Editing a nanobody against a putative quinol monooxygenase

A binding site that combines an exposed strand with a helical patch poses a mixed chemical problem. The strand's backbone needs hydrogen-bond partners, the nonpolar side chains need cover, and the charged groups among them are costly to bury unpaired. A nanobody faced such a site on a putative quinol monooxygenase from Streptomyces hygroscopicus. All structures and binding outcomes here were computed by a model, and none was measured.

Target sequence: MSHTYLQIIVDYQIESGAEQTVLEALAHLAADSRQEPGNLSYEFFRDVEDPLHVVVLERYTDDEAFAAHRASPHFATIATEQIIPHLTERVVRTFSSR

Starting nanobody: EVQLVESGGGLVQAGGSLRLSCAASGFSIARQVGYWYRQAPGKEREWVAAIDSDGDTEYADSVKGRFTISRDNSKNTVYLQMNSLKPEDTAVYYCNVWRRISKYVYKMYWGQGTQVTVSS

A model of the two together, with the target as the first chain:
Amino acid sequence: MSHTYLQIIVDYQIESGAEQTVLEALAHLAADSRQEPGNLSYEFFRDVEDPLHVVVLERYTDDEAFAAHRASPHFATIATEQIIPHLTERVVRTFSSR
Amino acid sequence: EVQLVESGGGLVQAGGSLRLSCAASGFSIARQVGYWYRQAPGKEREWVAAIDSDGDTEYADSVKGRFTISRDNSKNTVYLQMNSLKPEDTAVYYCNVWRRISKYVYKMYWGQGTQVTVSS
Repeated sequence: MSHTYLQIIVDYQIESGAEQTVLEALAHLAADSRQEPGNLSYEFFRDVEDPLHVVVLERYTDDEAFAAHRASPHFATIATEQIIPHLTERVVRTFSSR
Repeated sequence: EVQLVESGGGLVQAGGSLRLSCAASGFSIARQVGYWYRQAPGKEREWVAAIDSDGDTEYADSVKGRFTISRDNSKNTVYLQMNSLKPEDTAVYYCNVWRRISKYVYKMYWGQGTQVTVSS
């Protein structure tokens, strides 16, 4: 039996002083993302060794589901308006489970 | 080695126009997602405009109908045409690009900014 899914790993580096703003926006984005039909999980974690570094772990059923996430109003609005302005770096990596 | 350099800012009277340029080096701007942000003194950086990989554009409500984002692949540059400028448009304008490095990796880059000052 195949357990195919798309794993997304996002690294954020946050501008000093914007930590709370970004974490609050991520909580909102996570809640909205979990309501997407193709989202399997959405979790984010703060690096204990660098509190300006956050890792986001997202899983989607397939590439189409992830494309729908990126096209969603909540992604475009929250990421573009509330998260990106406070980041010095953002790297997205994608992996297939199979 | 990747750089984004904004230019075209300056002092302009209210009602005037400016065109900002964001020149990319170290990668091709073609089919990348581009953004303009701005930051006024004492305020948070705010989104202004976006152009996606297919060339579709979006704008913040405060600039709709006055600003136009565009891309010229032959010059490896993203532009922001700003018309009907108002004093509240005074800010440092920043270019931001999401570069697709590979099928599996995207990375975000900022420029250093260009100052726009609109006098009444």

Numbering is sequential along each chain and follows no antibody scheme. At the start, the binder's CDR3 ran alongside the target strand, with Tyr104, Tyr106 and Met108 making backbone hydrogen bonds to target Thr94, Val92 and Arg90, respectively. Binder framework residues Tyr37, Glu44, Arg45, Trp47 and Trp110 covered a helical patch formed by target Thr80, Glu81, Ile84, Pro85 and His86. Each mutant was made from the running best, initially this design, and all edits were in the binder.

Mutant 1. Predicted binding by V33E/Y35F/K107R surpassed that of the running best. In CDR1, Val33 had made no steady contact, whereas Glu33 formed a salt bridge with target Arg70. Phe35 rested on target Thr80 as the tyrosine had. In CDR3, Arg107 kept the lysine's packing on target Val91 and added a salt bridge to target Glu89. Better charge pairing was a plausible cause, though no edit could be credited individually. All three were carried forward.

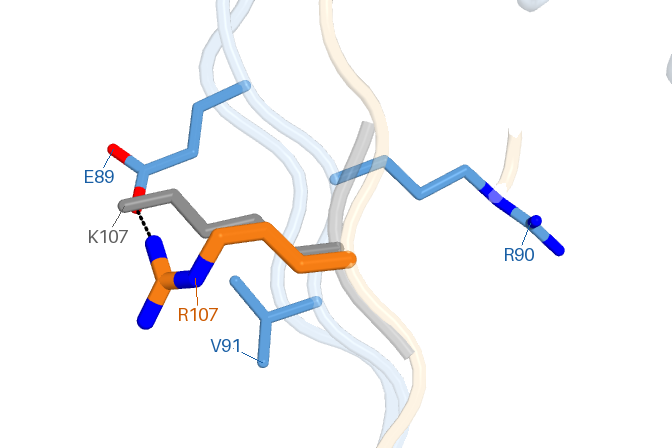
K107R near target Glu89, Arg90 and Val91, with the old side chain gray, the new one orange and target residues blue. In every panel, a dashed line is a polar contact in that particular model; the text follows the consensus of the predictions, so the two can differ.

Mutant 2. Y106A appeared to improve predicted binding and was kept. Tyr106 in CDR3 had both packed on target Val92 and hydrogen-bonded to its backbone, and alanine preserved only the hydrogen bond. Binder Arg107 also lost its bridge to target Glu89 and sat near the like charge of target Arg93. These losses did not explain the gain, but they suggested that the tyrosine ring was dispensable for strand pairing.

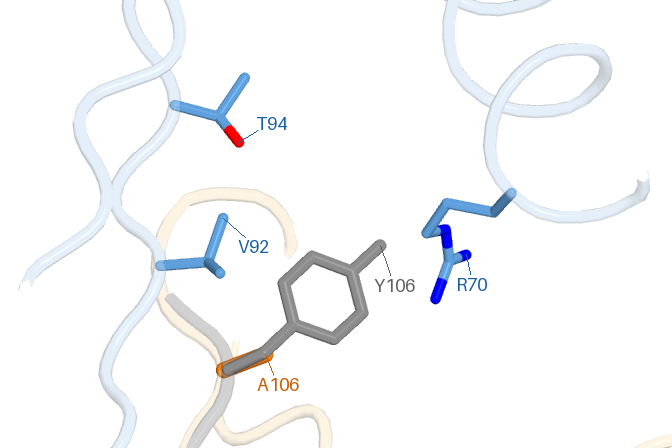
Y106A with target Arg70, Val92 and Thr94.

Mutant 3. For Y104L/R107E, the predicted binding outlook was strongly negative. Tyr104 had paired with the backbone of target Thr94, and Arg107 had lain against target Val91. A glutamate might have been expected to suit nearby target Arg93, although it could also have repelled target Glu89. The model could not place this mutant reliably, so the cause remained open.

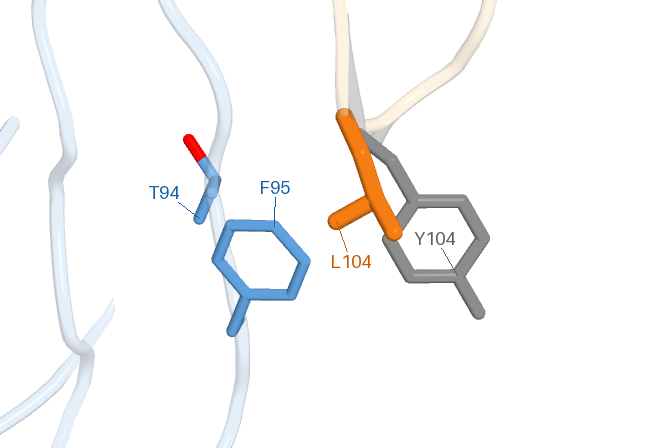
Y104L beside target Thr94 and Phe95.

Mutant 4. Following K103A/M108I, the target was predicted to be bound about as well as by the running best. CDR3 position 103 only grazed target Thr94 with either side chain. Ile108 kept methionine's backbone bond to target Arg90 and its packing on target Glu89 and Arg90, but traded target Leu87 for Ile84. Binder Trp98 shifted from target Arg90 and Val92 to Phe75 and Ile84. A similarly sized nonpolar side chain thus seemed acceptable at 108, but neither edit was kept.

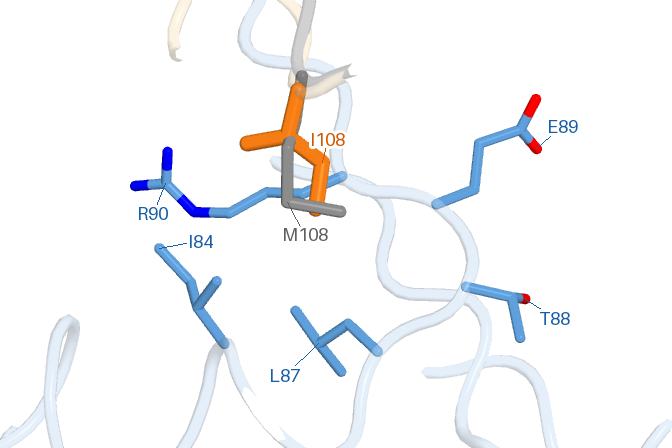
M108I among target Ile84, Leu87, Glu89 and Arg90.

Mutant 5. With Y104F/M108Y, modelled binding worsened sharply. Both positions kept their backbone bonds, but Tyr108 gave up target Leu87 and Glu89 while picking up Ile84, and binder Trp110 came off target Pro85. Binder Trp98 reached target Arg70 and binder Arg107 regained target Glu89, evidently without compensating. A rigid ring at 108 may have disturbed the packing between strand and helix, though the hydroxyl lost at 104 could also have mattered.

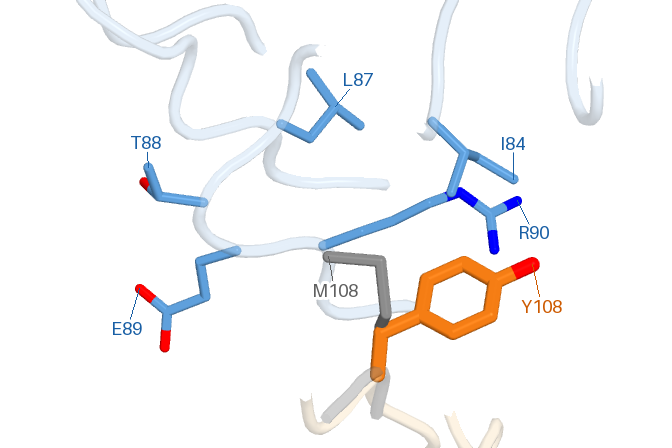
M108Y among target Ile84, Leu87, Glu89 and Arg90.

Mutant 6. The complex with the M108W mutant was predicted to be far less tight than that with the running best. Methionine's flexible chain had fitted against target Leu87, Glu89 and Arg90, while the tryptophan version yielded no dependable structure. As a single edit, this tied the loss directly to position 108, where the indole was probably too bulky.

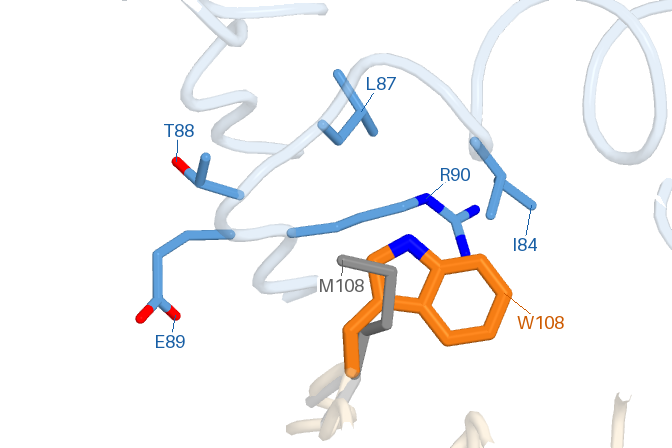
M108W with target Ile84, Leu87, Glu89 and Arg90.

Mutant 7. Computed binding by N96I/A106L/M108Q trailed that of the running best by a wide margin. In CDR3, Asn96 had only brushed target Ile84, Ala106 had paired with target Val92, and Met108 had packed around target Leu87. The mutant's placement was too uncertain to assign new contacts. Glutamine is close to methionine in size, so its polarity was one suspect, but the other edits could not be excluded.

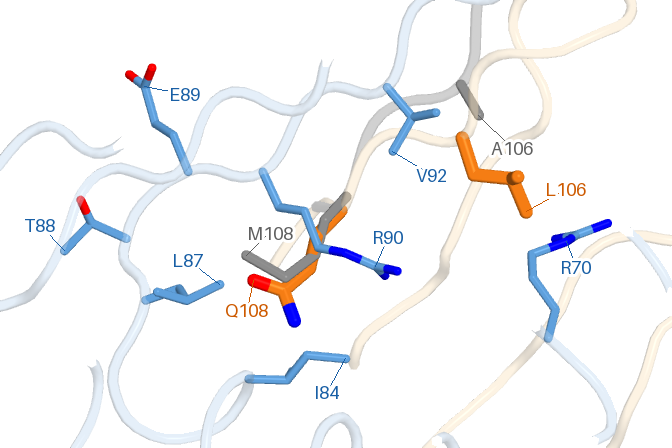
M108Q and A106L laid onto the earlier design's pose, near target Leu87, Arg90 and Val92.

Mutant 8. I101L appeared to impair predicted binding. Neither side chain at this CDR3 position made steady contact with the target, and binder Arg107 even recovered its bridge to target Glu89. The contacts did not account for the loss. One possibility was that isoleucine, which branches closer to the backbone, helped shape the loop.

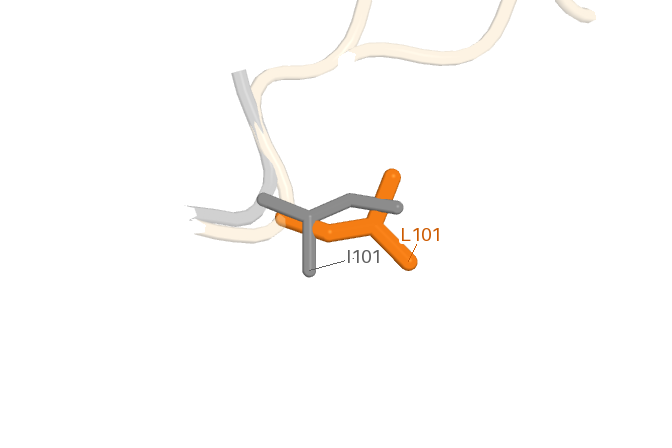
I101L, with no target residue close enough to be drawn.

Mutant 9. The computed outlook for K103G/R107H binding was negative. Gly103 remained marginal to target Thr94, and His107 kept the packing on target Val91 without placing a full positive charge near target Arg93. Binder Trp98 moved from target Arg90 and Val92 to Phe75 and Ile84, and binder Met108 also reached Ile84. Much the same shift had been tolerated in mutant 4, so glycine's flexibility or the loss of arginine seemed likelier causes.

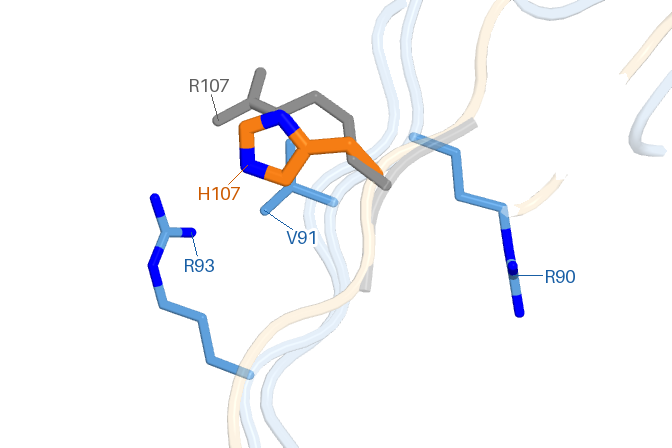
R107H beside target Arg90, Val91 and Arg93.

Mutant 10. Following W98R/M108F, the target was expected to be bound far worse than by the running best. Trp98 in CDR3 had covered target Arg90 and Val92, next to where Met108 packed. No trustworthy arrangement emerged for the mutant. Arginine at 98 would have brought a positive charge toward target Arg90 and Arg70, and phenylalanine put another ring at 108, so either could have been responsible.

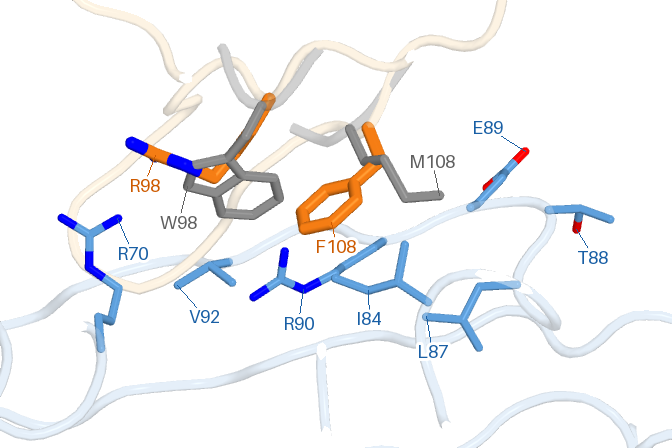
M108F and W98R laid onto the earlier design's pose, near target Arg70, Leu87, Arg90 and Val92.

Mutant 11. With E33Q/Y104R/R107K, predicted binding worsened greatly. Neutral Gln33 lost the salt bridge to target Arg70. Arg104 kept its backbone pairing, added a hydrogen bond to the backbone of target Thr94, and packed on target Thr94 and Phe95. Lys107 stayed on target Val91 and bridged to target Glu89. That these gains accompanied a large loss suggested that the Glu33 charge pair mattered, although it was never tested alone.

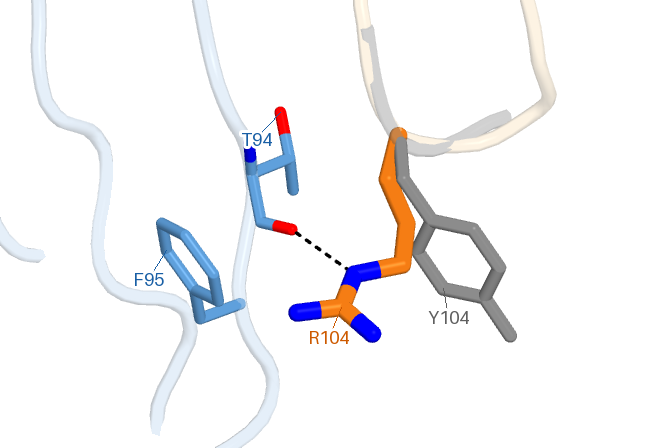
Y104R beside target Thr94 and Phe95.

Mutant 12. The I101P/V105E/R107K mutant was modelled as binding far less tightly than the running best. Pro101 stayed clear of the target, Lys107 retained target Val91, and binder Met108 picked up target Ile84. Val105 had skimmed target Val91 and Val92, while Glu105 skimmed Val92 and Arg93 without forming a salt bridge. Such small contact changes explained little. Proline's backbone constraint or the loss of a strand-favoring valine may have unsettled CDR3.

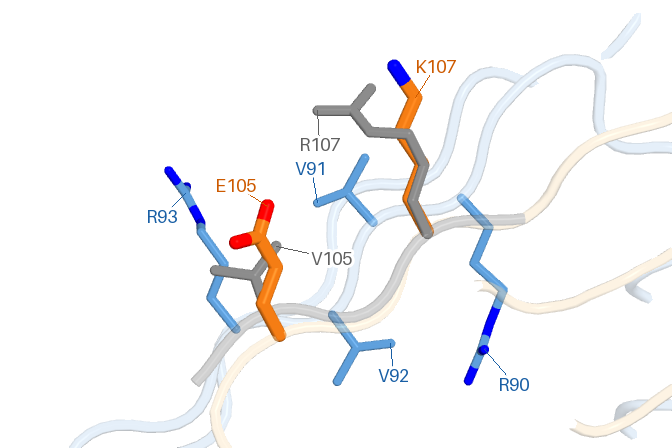
R107K and V105E along target Arg90, Val91, Val92 and Arg93.

Mutant 13. Predicted binding by G34A/W98F exceeded that of the running best. CDR1 position 34 had no steady target contact before or after, and Phe98 covered target Arg90 and Val92 just as tryptophan had. The smaller ring may have fitted more easily, or alanine may have steadied the binder beside Glu33 and Phe35, but the contacts could not distinguish these ideas. Both edits joined the running best.

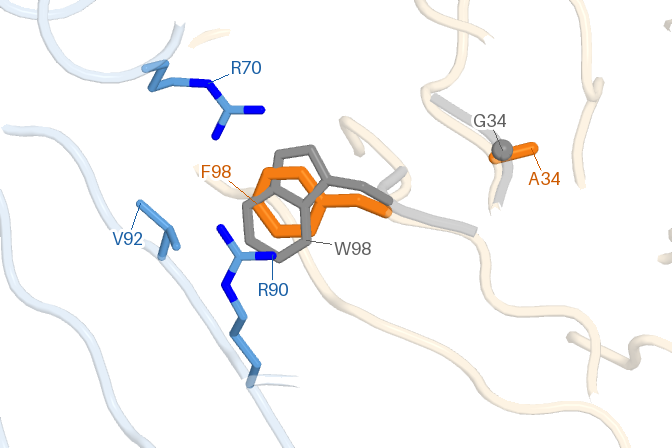
W98F and G34A with target Arg70, Arg90 and Val92.

Mutant 14. N96L appeared to weaken modelled binding. Like the asparagine it replaced, Leu96 made only glancing contact with target Ile84. Adding a nonpolar side chain near a nonpolar target residue therefore bought no real packing, and it may have removed a polar interaction within the binder.

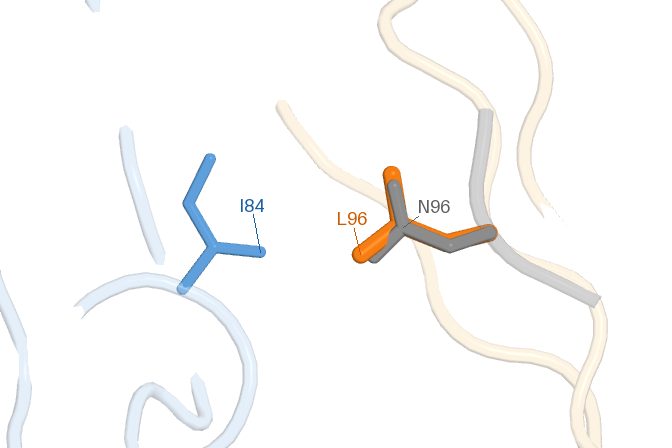
N96L near target Ile84.

Mutant 15. For Y104K/R107Q, the predicted binding outlook was unfavorable. Lys104 preserved the backbone bond to target Thr94, and Gln107 still lay on target Val91. As with histidine earlier, relieving the like charge near target Arg93 brought no net benefit. Tyr104 or Arg107 presumably contributed something that these contacts did not reveal.

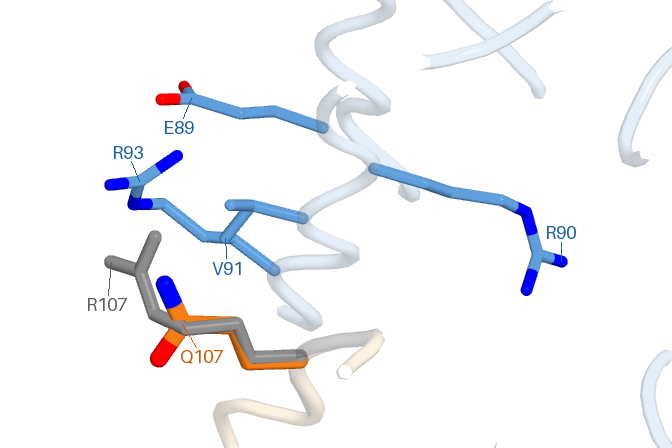
R107Q with target Glu89, Arg90, Val91 and Arg93.

Mutant 16. Following F35L, the target was predicted to be bound about as well as by the running best. Phe35 had packed on target Thr80, whereas leucine only just reached it. Close aromatic packing therefore seemed unnecessary here, but with no clear gain, phenylalanine stayed.

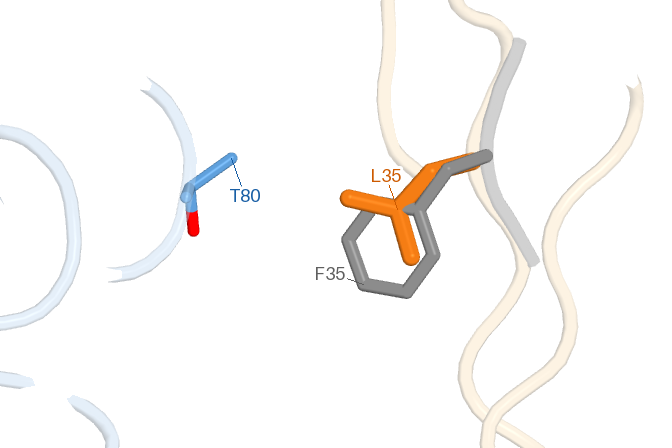
F35L beside target Thr80.

Mutant 17. With Y104L/V105L/M108D, computed binding fell steeply. Leu104 kept the backbone bond to target Thr94, and Leu105 packed on target Arg93, which valine had only grazed. Asp108 stayed paired with target Arg90 and added a salt bridge to it, but abandoned target Leu87 and Glu89. Binder Trp110 also lost its packing on target Pro85 and its hydrogen bond to the Leu87 backbone. The new charge pair was probably a poor trade for that nonpolar cluster.

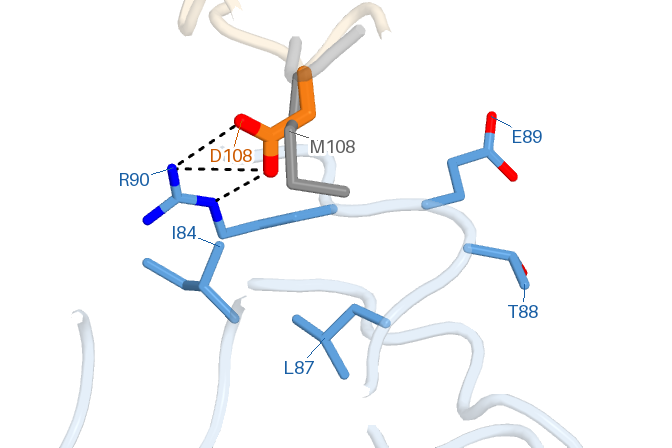
M108D among target Ile84, Leu87, Glu89 and Arg90.

Mutant 18. The complex with F35Y/F98Y/R107S was predicted to be less tight than that with the running best. Tyr35 still rested on target Thr80, while Tyr98 kept target Val92 but swapped Arg90 for Arg70. The short Ser107 only skimmed target Arg90 and Val91. In the framework, binder Glu44 gained a hydrogen bond to target His86 and binder Tyr37 left target Ile84. Thinner packing on both strand and helix may have outweighed the new bond.

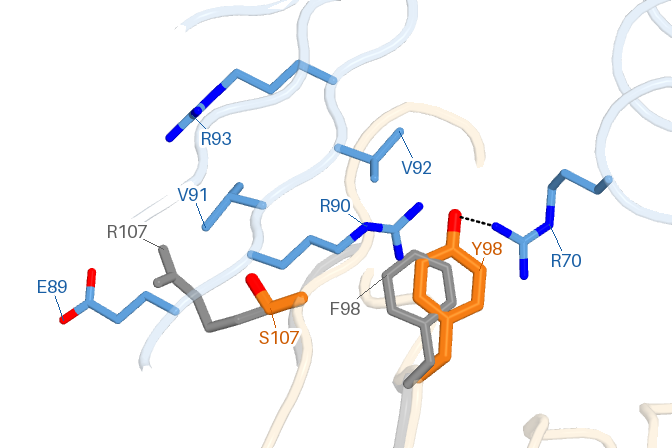
F98Y and R107S with target Arg70, Arg90, Val91 and Val92.

Mutant 19. Modelled binding by F98L/Y104L/V105P trailed that of the running best. Leu98 lost the ring's packing on target Val92 and hardly reached target Arg90. Leu104 no longer held the backbone bond to target Thr94, Pro105 packed on target Arg93, and binder Glu44 came off target His86. Because Leu104 had kept that bond in mutant 17, the neighboring proline may have distorted the end of the strand pairing.

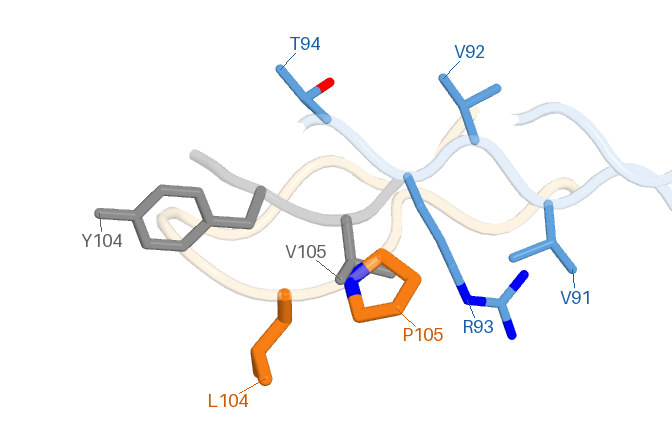
V105P and Y104L along target Val91, Val92, Arg93 and Thr94.

The best design overall was mutant 13, which carried V33E/G34A/Y35F/W98F/Y106A/K107R relative to the start. Its predicted binding was far better than the starting nanobody's, and its interface was modelled with confidence.

Final sequence: EVQLVESGGGLVQAGGSLRLSCAASGFSIARQEAFWYRQAPGKEREWVAAIDSDGDTEYADSVKGRFTISRDNSKNTVYLQMNSLKPEDTAVYYCNVFRRISKYVARMYWGQGTQVTVSS

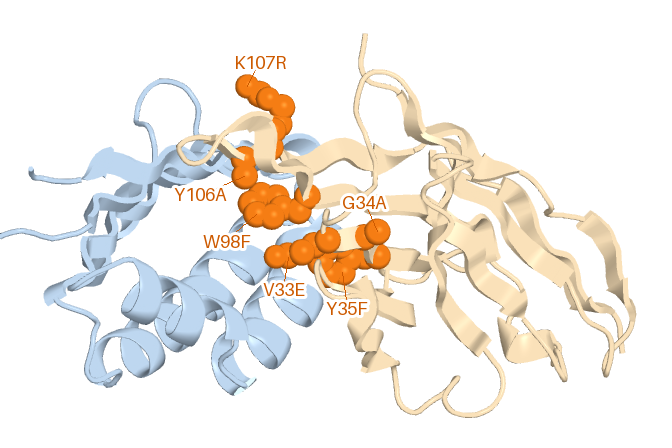
The whole final complex, with the target pale blue, the binder pale orange and side chains that differ from the start as orange spheres.

For this target, the predictions favored a CDR3 whose backbone at 104, 106 and 108 paired with target Thr94, Val92 and Arg90. Alanine was preferred to tyrosine at 106. Position 108 suited a medium-sized nonpolar side chain, methionine or apparently isoleucine, while every mutant with an aromatic or polar residue there fared far worse. The best design also had phenylalanine at 98 over target Arg90 and Val92, and glutamate at 33 facing target Arg70. Tyr104 and Arg107 seemed worth retaining, though they were only ever replaced alongside other edits.

On the helical patch, binder position 35 accepted phenylalanine or leucine near target Thr80. The framework residues Tyr37, Glu44, Arg45, Trp47 and Trp110 carried most of that contact, with Tyr37 and Trp110 bonding to the backbones of target Thr80 and Leu87, but their alternatives went untested. The predictions argued against leucine at binder positions 96 and 101 and, less directly, against proline in CDR3. They also discouraged chasing salt bridges to target Glu89 or Arg90 at the expense of nonpolar packing.